Client: My target is PemK, a bacterial growth inhibitor. What is the site like?

Consultant: It is mostly loops with parts of several strands, and it mixes charged and hydrophobic side chains. All structures and outcomes here are computed rather than measured, so read every binding effect as a prediction.

Client: The target sequence is: MRRGDLVTISLPGDFGKPRPALVIQSDQFIETATVSVLLMTGTLVDAPLIRMDIVPDTDNGLRKPSQIMVDKVMTVRRDKVGEAFGRLDDKTMVSVNRALALFLGFG

My starting 69-residue minibinder is: GLRILSVKERKIISKRFGFTNTLLTAETENGRIYTFTVTTDENGKVVDVEHKDYMFDTLEDLLDYIRSQ

Predicted starting complex, target first:
Amino acid sequence: MRRGDLVTISLPGDFGKPRPALVIQSDQFIETATVSVLLMTGTLVDAPLIRMDIVPDTDNGLRKPSQIMVDKVMTVRRDKVGEAFGRLDDKTMVSVNRALALFLGFG
Amino acid sequence: GLRILSVKERKIISKRFGFTNTLLTAETENGRIYTFTVTTDENGKVVDVEHKDYMFDTLEDLLDYIRSQ
């Protein structure tokens, strides 16, 4: 598991189905009990500061058009994180970094 | 399960790449009102239902969750 991987996560109570999330935790922190992620959604909205469009491709492994939810940072127990099913490219991760810096107020 | 009595609001929030995202506000037979989104494919098949942070395969799965709470 590395920063930029797409994984499935199980939410509290294991209700619903596992949903996709983007790993945003630095690769320097591989032994933590939790993993920091951004949720992904198939509900596409026009909010370019907090929603980033990701079109399915063979590298990211998505099955439908999706958005990264920049405002939905979650910390998930490592045992609730599934195997990586895909990965975002470096160009996309630069855009994620910029969006996170803006959302989190890094100046 | 739990049954929907009425739909108070139905709003298409996006139609992109052959998928439609619809926001629903519905009253269920337990007397409560819920807001959730439904994603349908080109054939009108429901592929996801999202409510709060949870994702479900079908509306029935969402209603089963609500009933269990």

Does E50S+M55W+Q69M give it better affinity for PemK?

Consultant: No, predicted affinity is far poorer than for the starting design, our first reference. Binder E50 forms a salt bridge with target R19 and hydrogen bonds to T41, T43 and the G42 backbone. Binder M55 lies against target K17, R19 and P20, while binder Q69 only grazes target F15. Serine may be too short and tryptophan too bulky, but the mutant has no reliable pose to show which matters.

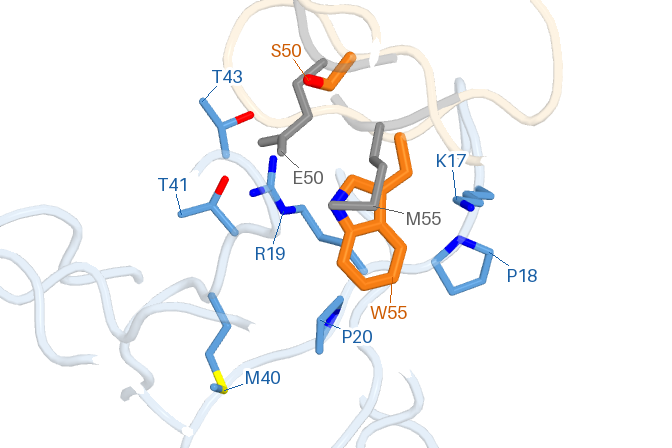
M55W and E50S are overlaid on the reference pose near target K17, R19 and T41, with old side chains gray, new ones orange and target residues blue. Dashes in these pictures mark polar contacts in a single prediction; the discussion ignores those that don't recur across predictions.

Client: If D53N+M55W were made, would binding suffer?

Consultant: Yes, severely, by the prediction. Binder D53 pairs with target K72, and asparagine removes the charge that pairing needs. No dependable complex emerges. M55W features in both mutants so far, which makes it suspect without isolating it.

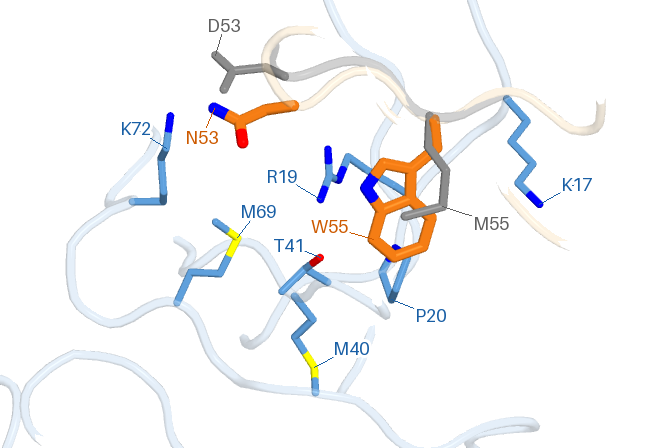
M55W and D53N are overlaid on the reference pose near target R19, P20 and K72.

Client: How does S14I+Y65I alter the interaction?

Consultant: The modelled interaction is greatly diminished. Binder S14 hydrogen bonds to the backbone of target L44, and Y65, on the binder's helix, rests against target F15. Losing the small hydroxyl or the aromatic ring could be responsible, though the mutant's placement is too uncertain to tell.

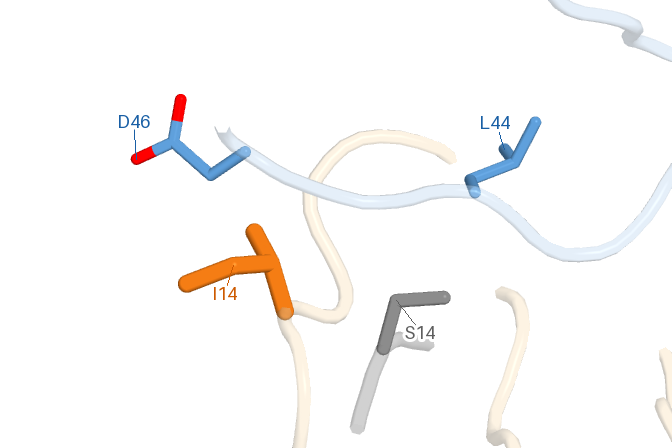
S14I is shown with target L44 and D46.

Client: Tighter or looser binding after F19Y+T40S+K52G?

Consultant: Tighter, as predicted, and this mutant becomes the reference. Binder Y19 covers target K64 and P65 just as phenylalanine does. Binder position 40 has no lasting target contact, and 52 only brushes target R19, before and after. These contacts don't explain the gain.

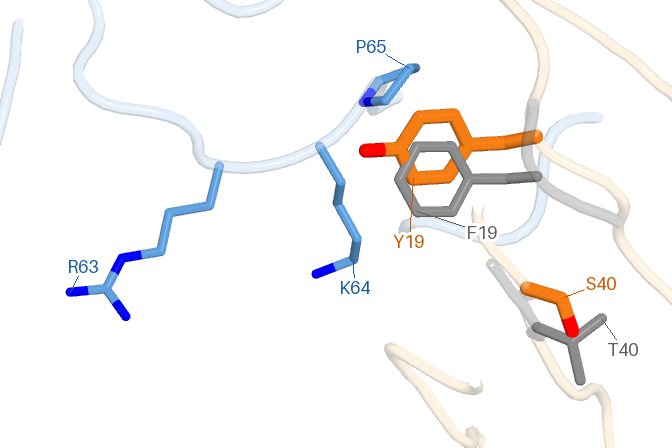
F19Y and T40S are shown with target R63, K64 and P65.

Client: Does F17A+Y19L+D48Y improve on the new reference's affinity?

Consultant: No, computed affinity is far poorer, with no trustworthy pose. In the reference, binder F17 nestles among target L44, D53, V55 and P65, and binder Y19 and D48 both touch target K64. Removing two rings may empty this patch, while tyrosine at 48 may crowd the lysine.

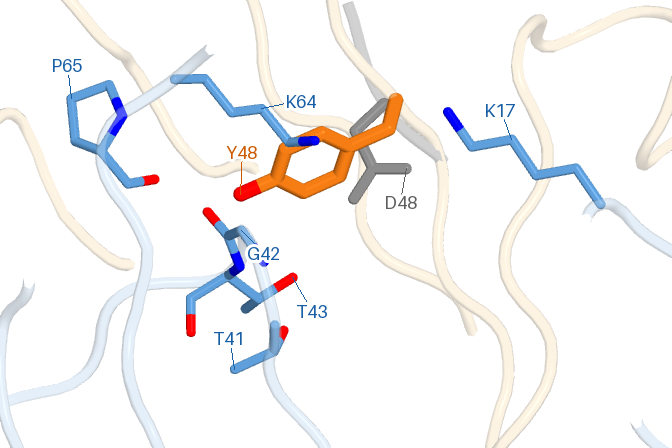
D48Y is overlaid on the reference pose near target K17, K64 and P65.

Client: Would binding suffer with R16D+D48Y?

Consultant: Yes, it is expected to suffer badly. Binder R16 leans on target L44 and forms a salt bridge with target D53, so aspartate would put like charges together. The binder finds no clear placement, however, and D48Y could also be to blame.

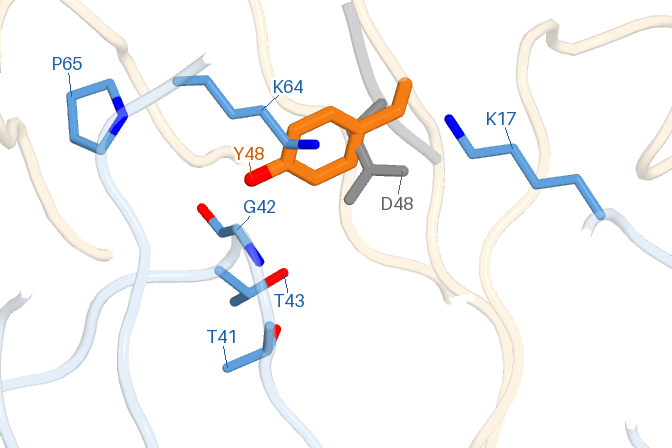
D48Y is superimposed on the reference pose beside target K17, G42 and K64.

Client: What does F17N+R32T+G52K do to the interaction?

Consultant: It is diminished in the prediction. Of the ring's four target partners, binder N17 keeps only L44, and binder N21 loses its hydrogen bond to the target G42 backbone. Binder positions 32 and 52 have little or no target contact either way, so the missing ring is the likeliest cause, though it isn't isolated.

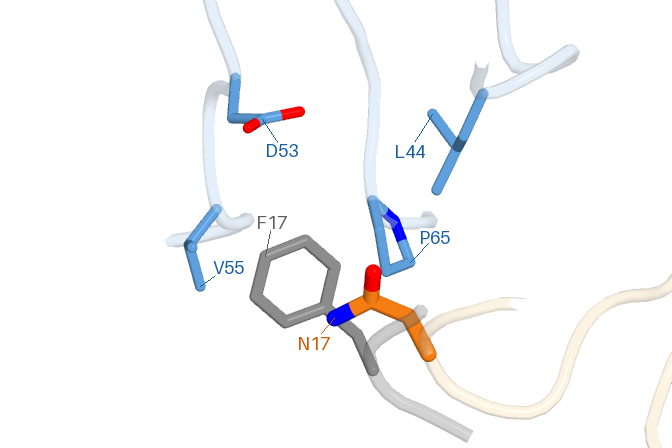
F17N is shown with target L44, D53, V55 and P65.

Client: Tighter or looser with M55E alone?

Consultant: Looser, as modelled. Binder E55 keeps the backbone-to-backbone hydrogen bond with target K17 and gains a salt bridge to R19, but no longer touches P20. Binder E50 also loses its bond to target G42, and binder D57 its packing against target K17. Methionine's nonpolar fit seems worth more here than an extra charge pair.

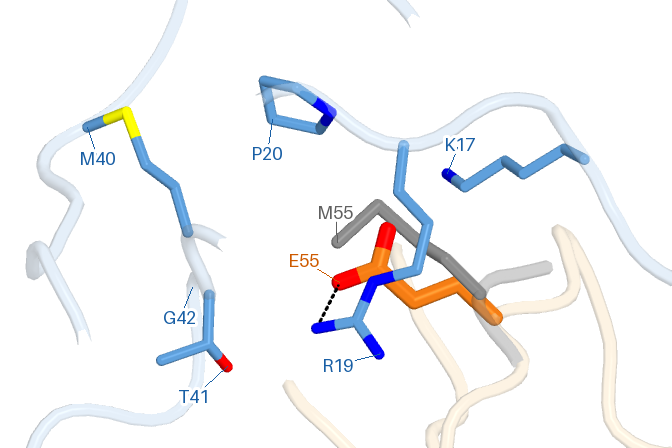
M55E is shown with target K17, R19 and P20.

Client: Does Y54W give better affinity than the reference has?

Consultant: No, predicted affinity is about equal, so tyrosine stays. Both residues hydrogen bond to the target P12 backbone and lie against F15. Tryptophan gives up target L11, while binder I13 and F56 pick up target T43 and F15 respectively, which may balance the loss.

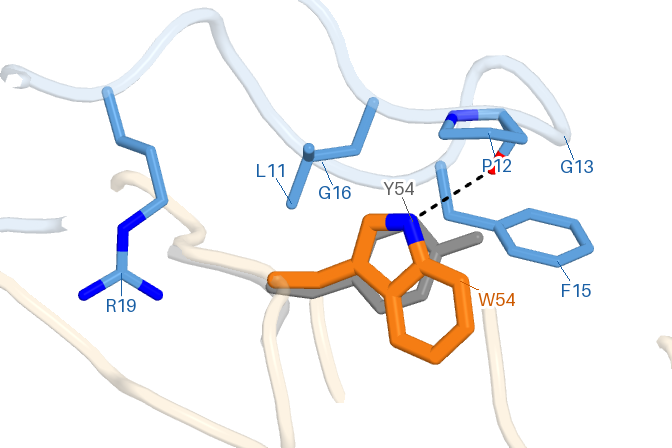
Y54W is shown with target L11, P12 and F15.

Client: If R16F were made, would binding suffer?

Consultant: Yes, the predicted loss is large, and no convincing pose remains. Phenylalanine could in principle cover target L44, but it cannot replace arginine's salt bridge with target D53. This single mutation suggests that the position needs the long, positively charged side chain.

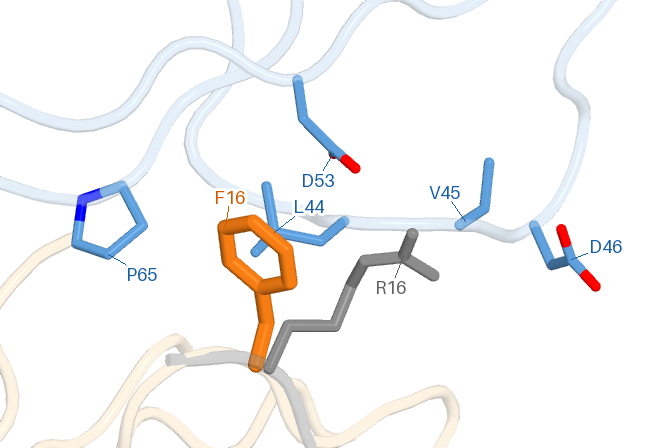
R16F is overlaid on the reference pose near target L44, V45 and D53.

Client: How does the binder's D53Y alter the interaction?

Consultant: It leaves the computed strength essentially unaltered and isn't kept. The binder backbone still hydrogen bonds to target R19. The salt bridge with target K72 goes, but the ring settles against target L39 and M74, apparently a fair exchange of charge pairing for hydrophobic contact.

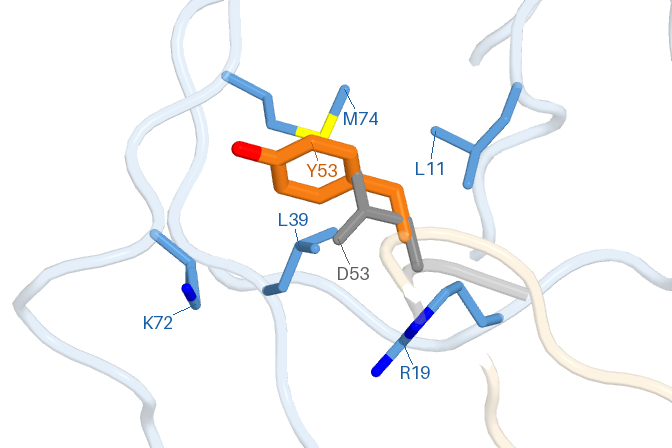
D53Y is shown with target R19, L39, K72 and M74.

Client: Tighter or looser after T39I+L62F?

Consultant: Tighter in the prediction, making this the reference. Binder T39 hydrogen bonds to the target G42 backbone, whereas isoleucine fits against target G42 and K64. Binder I13 gains contact with target T43, although binder E50 loses its salt bridge to target R19. Binder position 62 has no steady target contact but might affect the fold, so neither mutation takes sole credit.

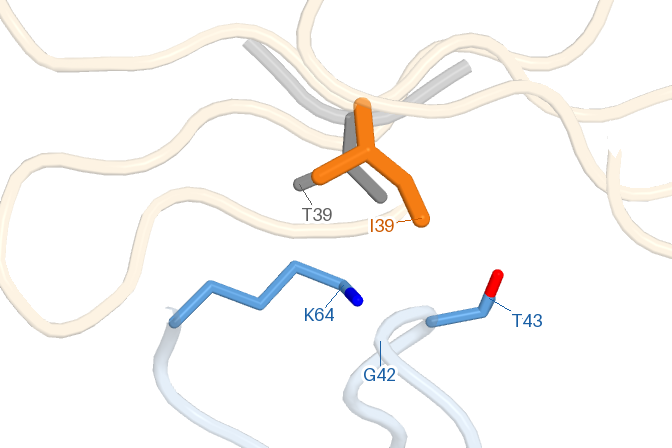
T39I is shown with target G42, T43 and K64.

Client: Does Y19E bring better affinity?

Consultant: No, modelled affinity is far poorer. Glutamate scarcely reaches target K64 and P65, where the ring sits. Binder I13, N21 and M55 also lose contacts with target T43, G42 and P20 respectively. An acid near a lysine sounds attractive, but this spot appears to need a broad packing surface.

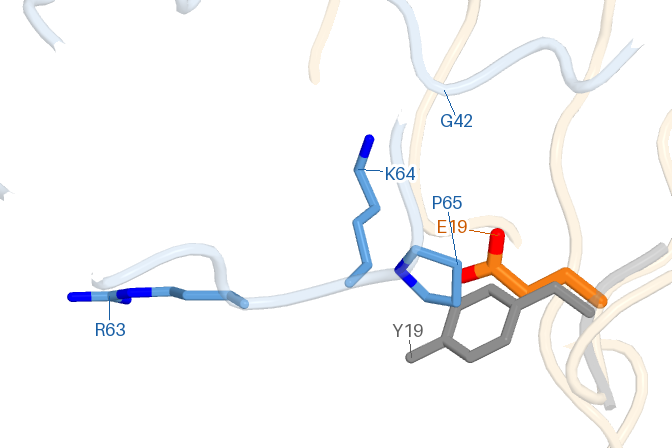
Y19E is shown with target R63, K64 and P65.

Client: Would I39K+V47I+F56I hurt binding?

Consultant: Yes, predicted binding falls sharply, and the pose is unresolved. Lysine at binder 39 would put positive charge beside target K64, and F56I removes the ring lying over target G16. Binder V47 only skims target K17 and K64. Repulsion and lost packing are both plausible.

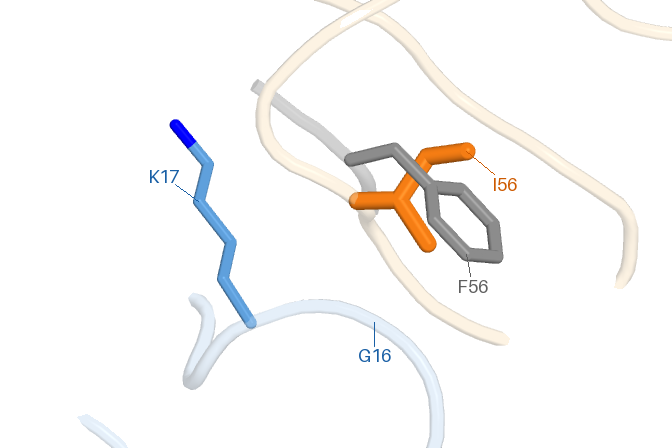
F56I is overlaid on the reference pose near target G16 and K17.

Client: How does S14N change the interaction?

Consultant: It is predicted to weaken. Asparagine loses serine's hydrogen bond to the target L44 backbone and only grazes V55. Neighboring binder residues I13, R16 and F17 lose contacts with target T43, V45 and D53 respectively. Being polar seems insufficient, as serine's small size probably lets this strand sit close.

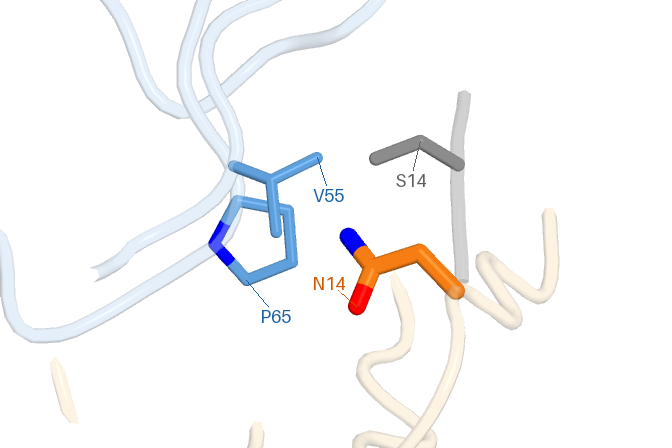
S14N is shown near target V55 and P65, with the old binder laid onto the new pose.

Client: Tighter or looser with F17M?

Consultant: Looser, by the prediction. Methionine keeps target P65 and reaches P56, but leaves L44, D53 and V55. Binder E50 regains its salt bridge to target R19, while binder I13 loses target T43. A flexible hydrophobic chain apparently fills this patch less well than a flat ring.

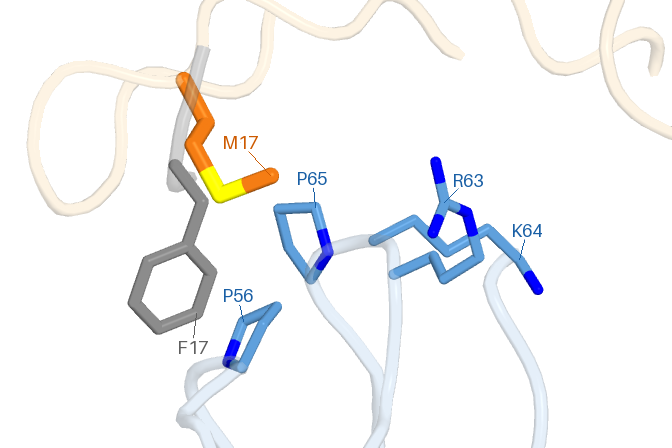
F17M is shown near target P56 and P65, with the old binder laid onto the new pose.

Client: Does I13K+Y19F+Y54D give better affinity?

Consultant: No, expected affinity is far poorer. Binder K13 loses target T43, and binder D54 hardly meets target L11 and P12, giving up tyrosine's packing and hydrogen bond. Binder R10 and I12 replace S14 and R16 against target L44, suggesting a shifted strand. Binder F19 still covers target K64 and P65, so the other two mutations are the likelier causes.

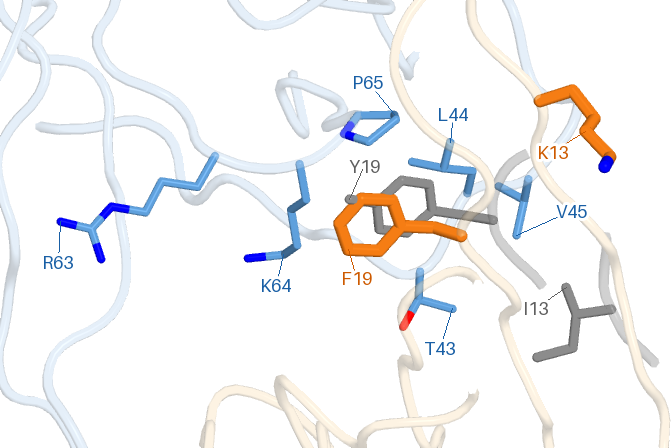
Y19F and I13K are shown with target T43, L44, K64 and P65.

Client: If F17Y were made, would binding suffer?

Consultant: No, predicted binding actually improves, and this becomes the reference. Tyrosine preserves the ring's contacts with target L44, D53, V55 and P65 and adds a hydrogen bond to that same D53. Its hydroxyl probably supplies the gain by adding a polar partner without sacrificing packing.

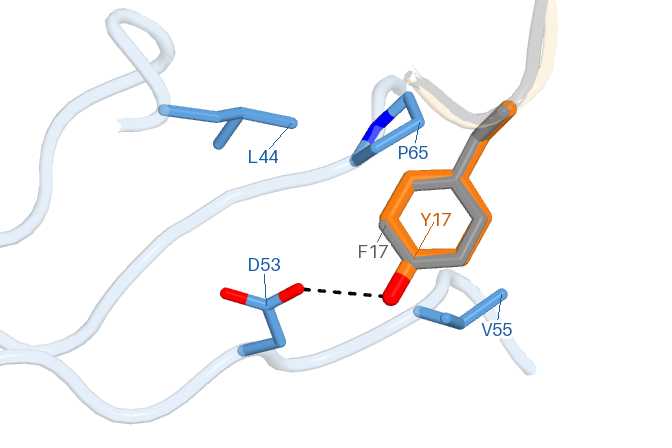
F17Y is shown with target L44, D53, V55 and P65.

Client: How does D48Q+D57E alter the interaction?

Consultant: Its modelled strength is about unchanged, so the reference stands. Binder Q48 replaces salt bridges to target K17 and K64 with hydrogen bonds, and binder E57 keeps the salt bridge to target K17 without the packing. Binder N21 loses its bond to target G42, and binder I39 its contact with target K64. The lysines seem to accept a neutral polar partner at 48.

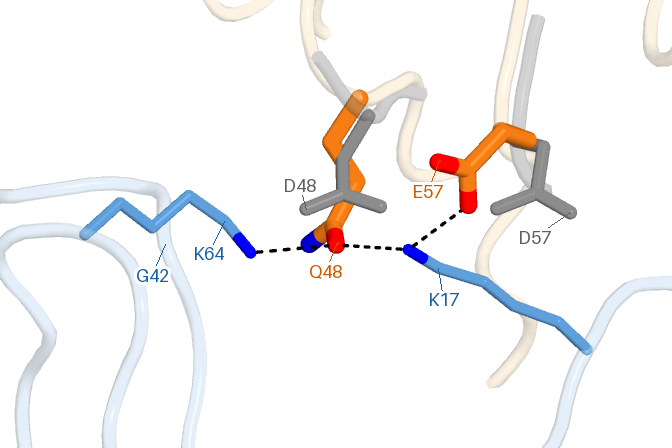
D48Q and D57E are shown with target K17, G42 and K64.

Client: Which design is best overall?

Consultant: The one carrying F17Y+Y19's parent mutation F19Y, together with T39I+T40S+K52G+L62F. It is predicted to bind far better than the start, with a confidently modelled interface. Its sequence is: GLRILSVKERKIISKRYGYTNTLLTAETENGRIYTFTVISDENGKVVDVEHGDYMFDTLEDFLDYIRSQ

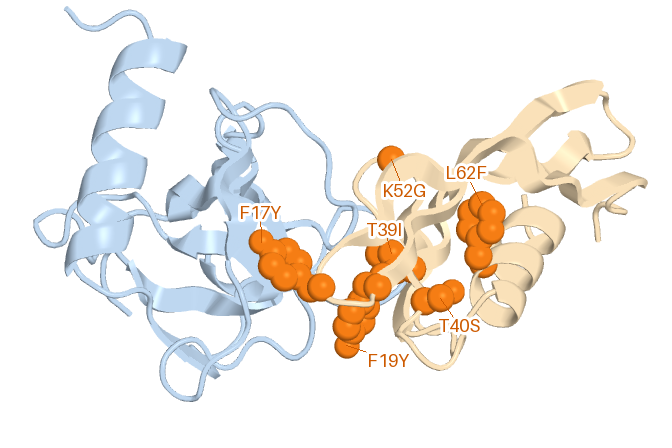
The final complex shows the target in pale blue and the binder in pale orange, with side chains that differ from the start as orange spheres.

Client: So what does PemK want from a binder?

Consultant: The predictions favor aromatic rings at binder 17 and 19, over the target's L44, V55, K64 and P65. Tyrosine does best among those tried at 17, where it joins binder R16 in engaging target D53. They also favor a small serine at binder 14 for the target L44 backbone. Binder N21 and E50 hydrogen bond along target T41 to L44, though neither is tested alone.

On the other side, they favor methionine at binder 55 against target P20, and tyrosine or tryptophan at 54 against target F15. Isoleucine at binder 39 looks useful, but is only seen arriving with L62F. There is latitude at binder 53, which takes aspartate or tyrosine, and for conservative polar changes at 48 and 57.

They argue against removing the ring at binder 17, replacing R16 with a hydrophobe, enlarging S14, or trading the packing at 19 or 55 for an acid just because a positive target residue is nearby.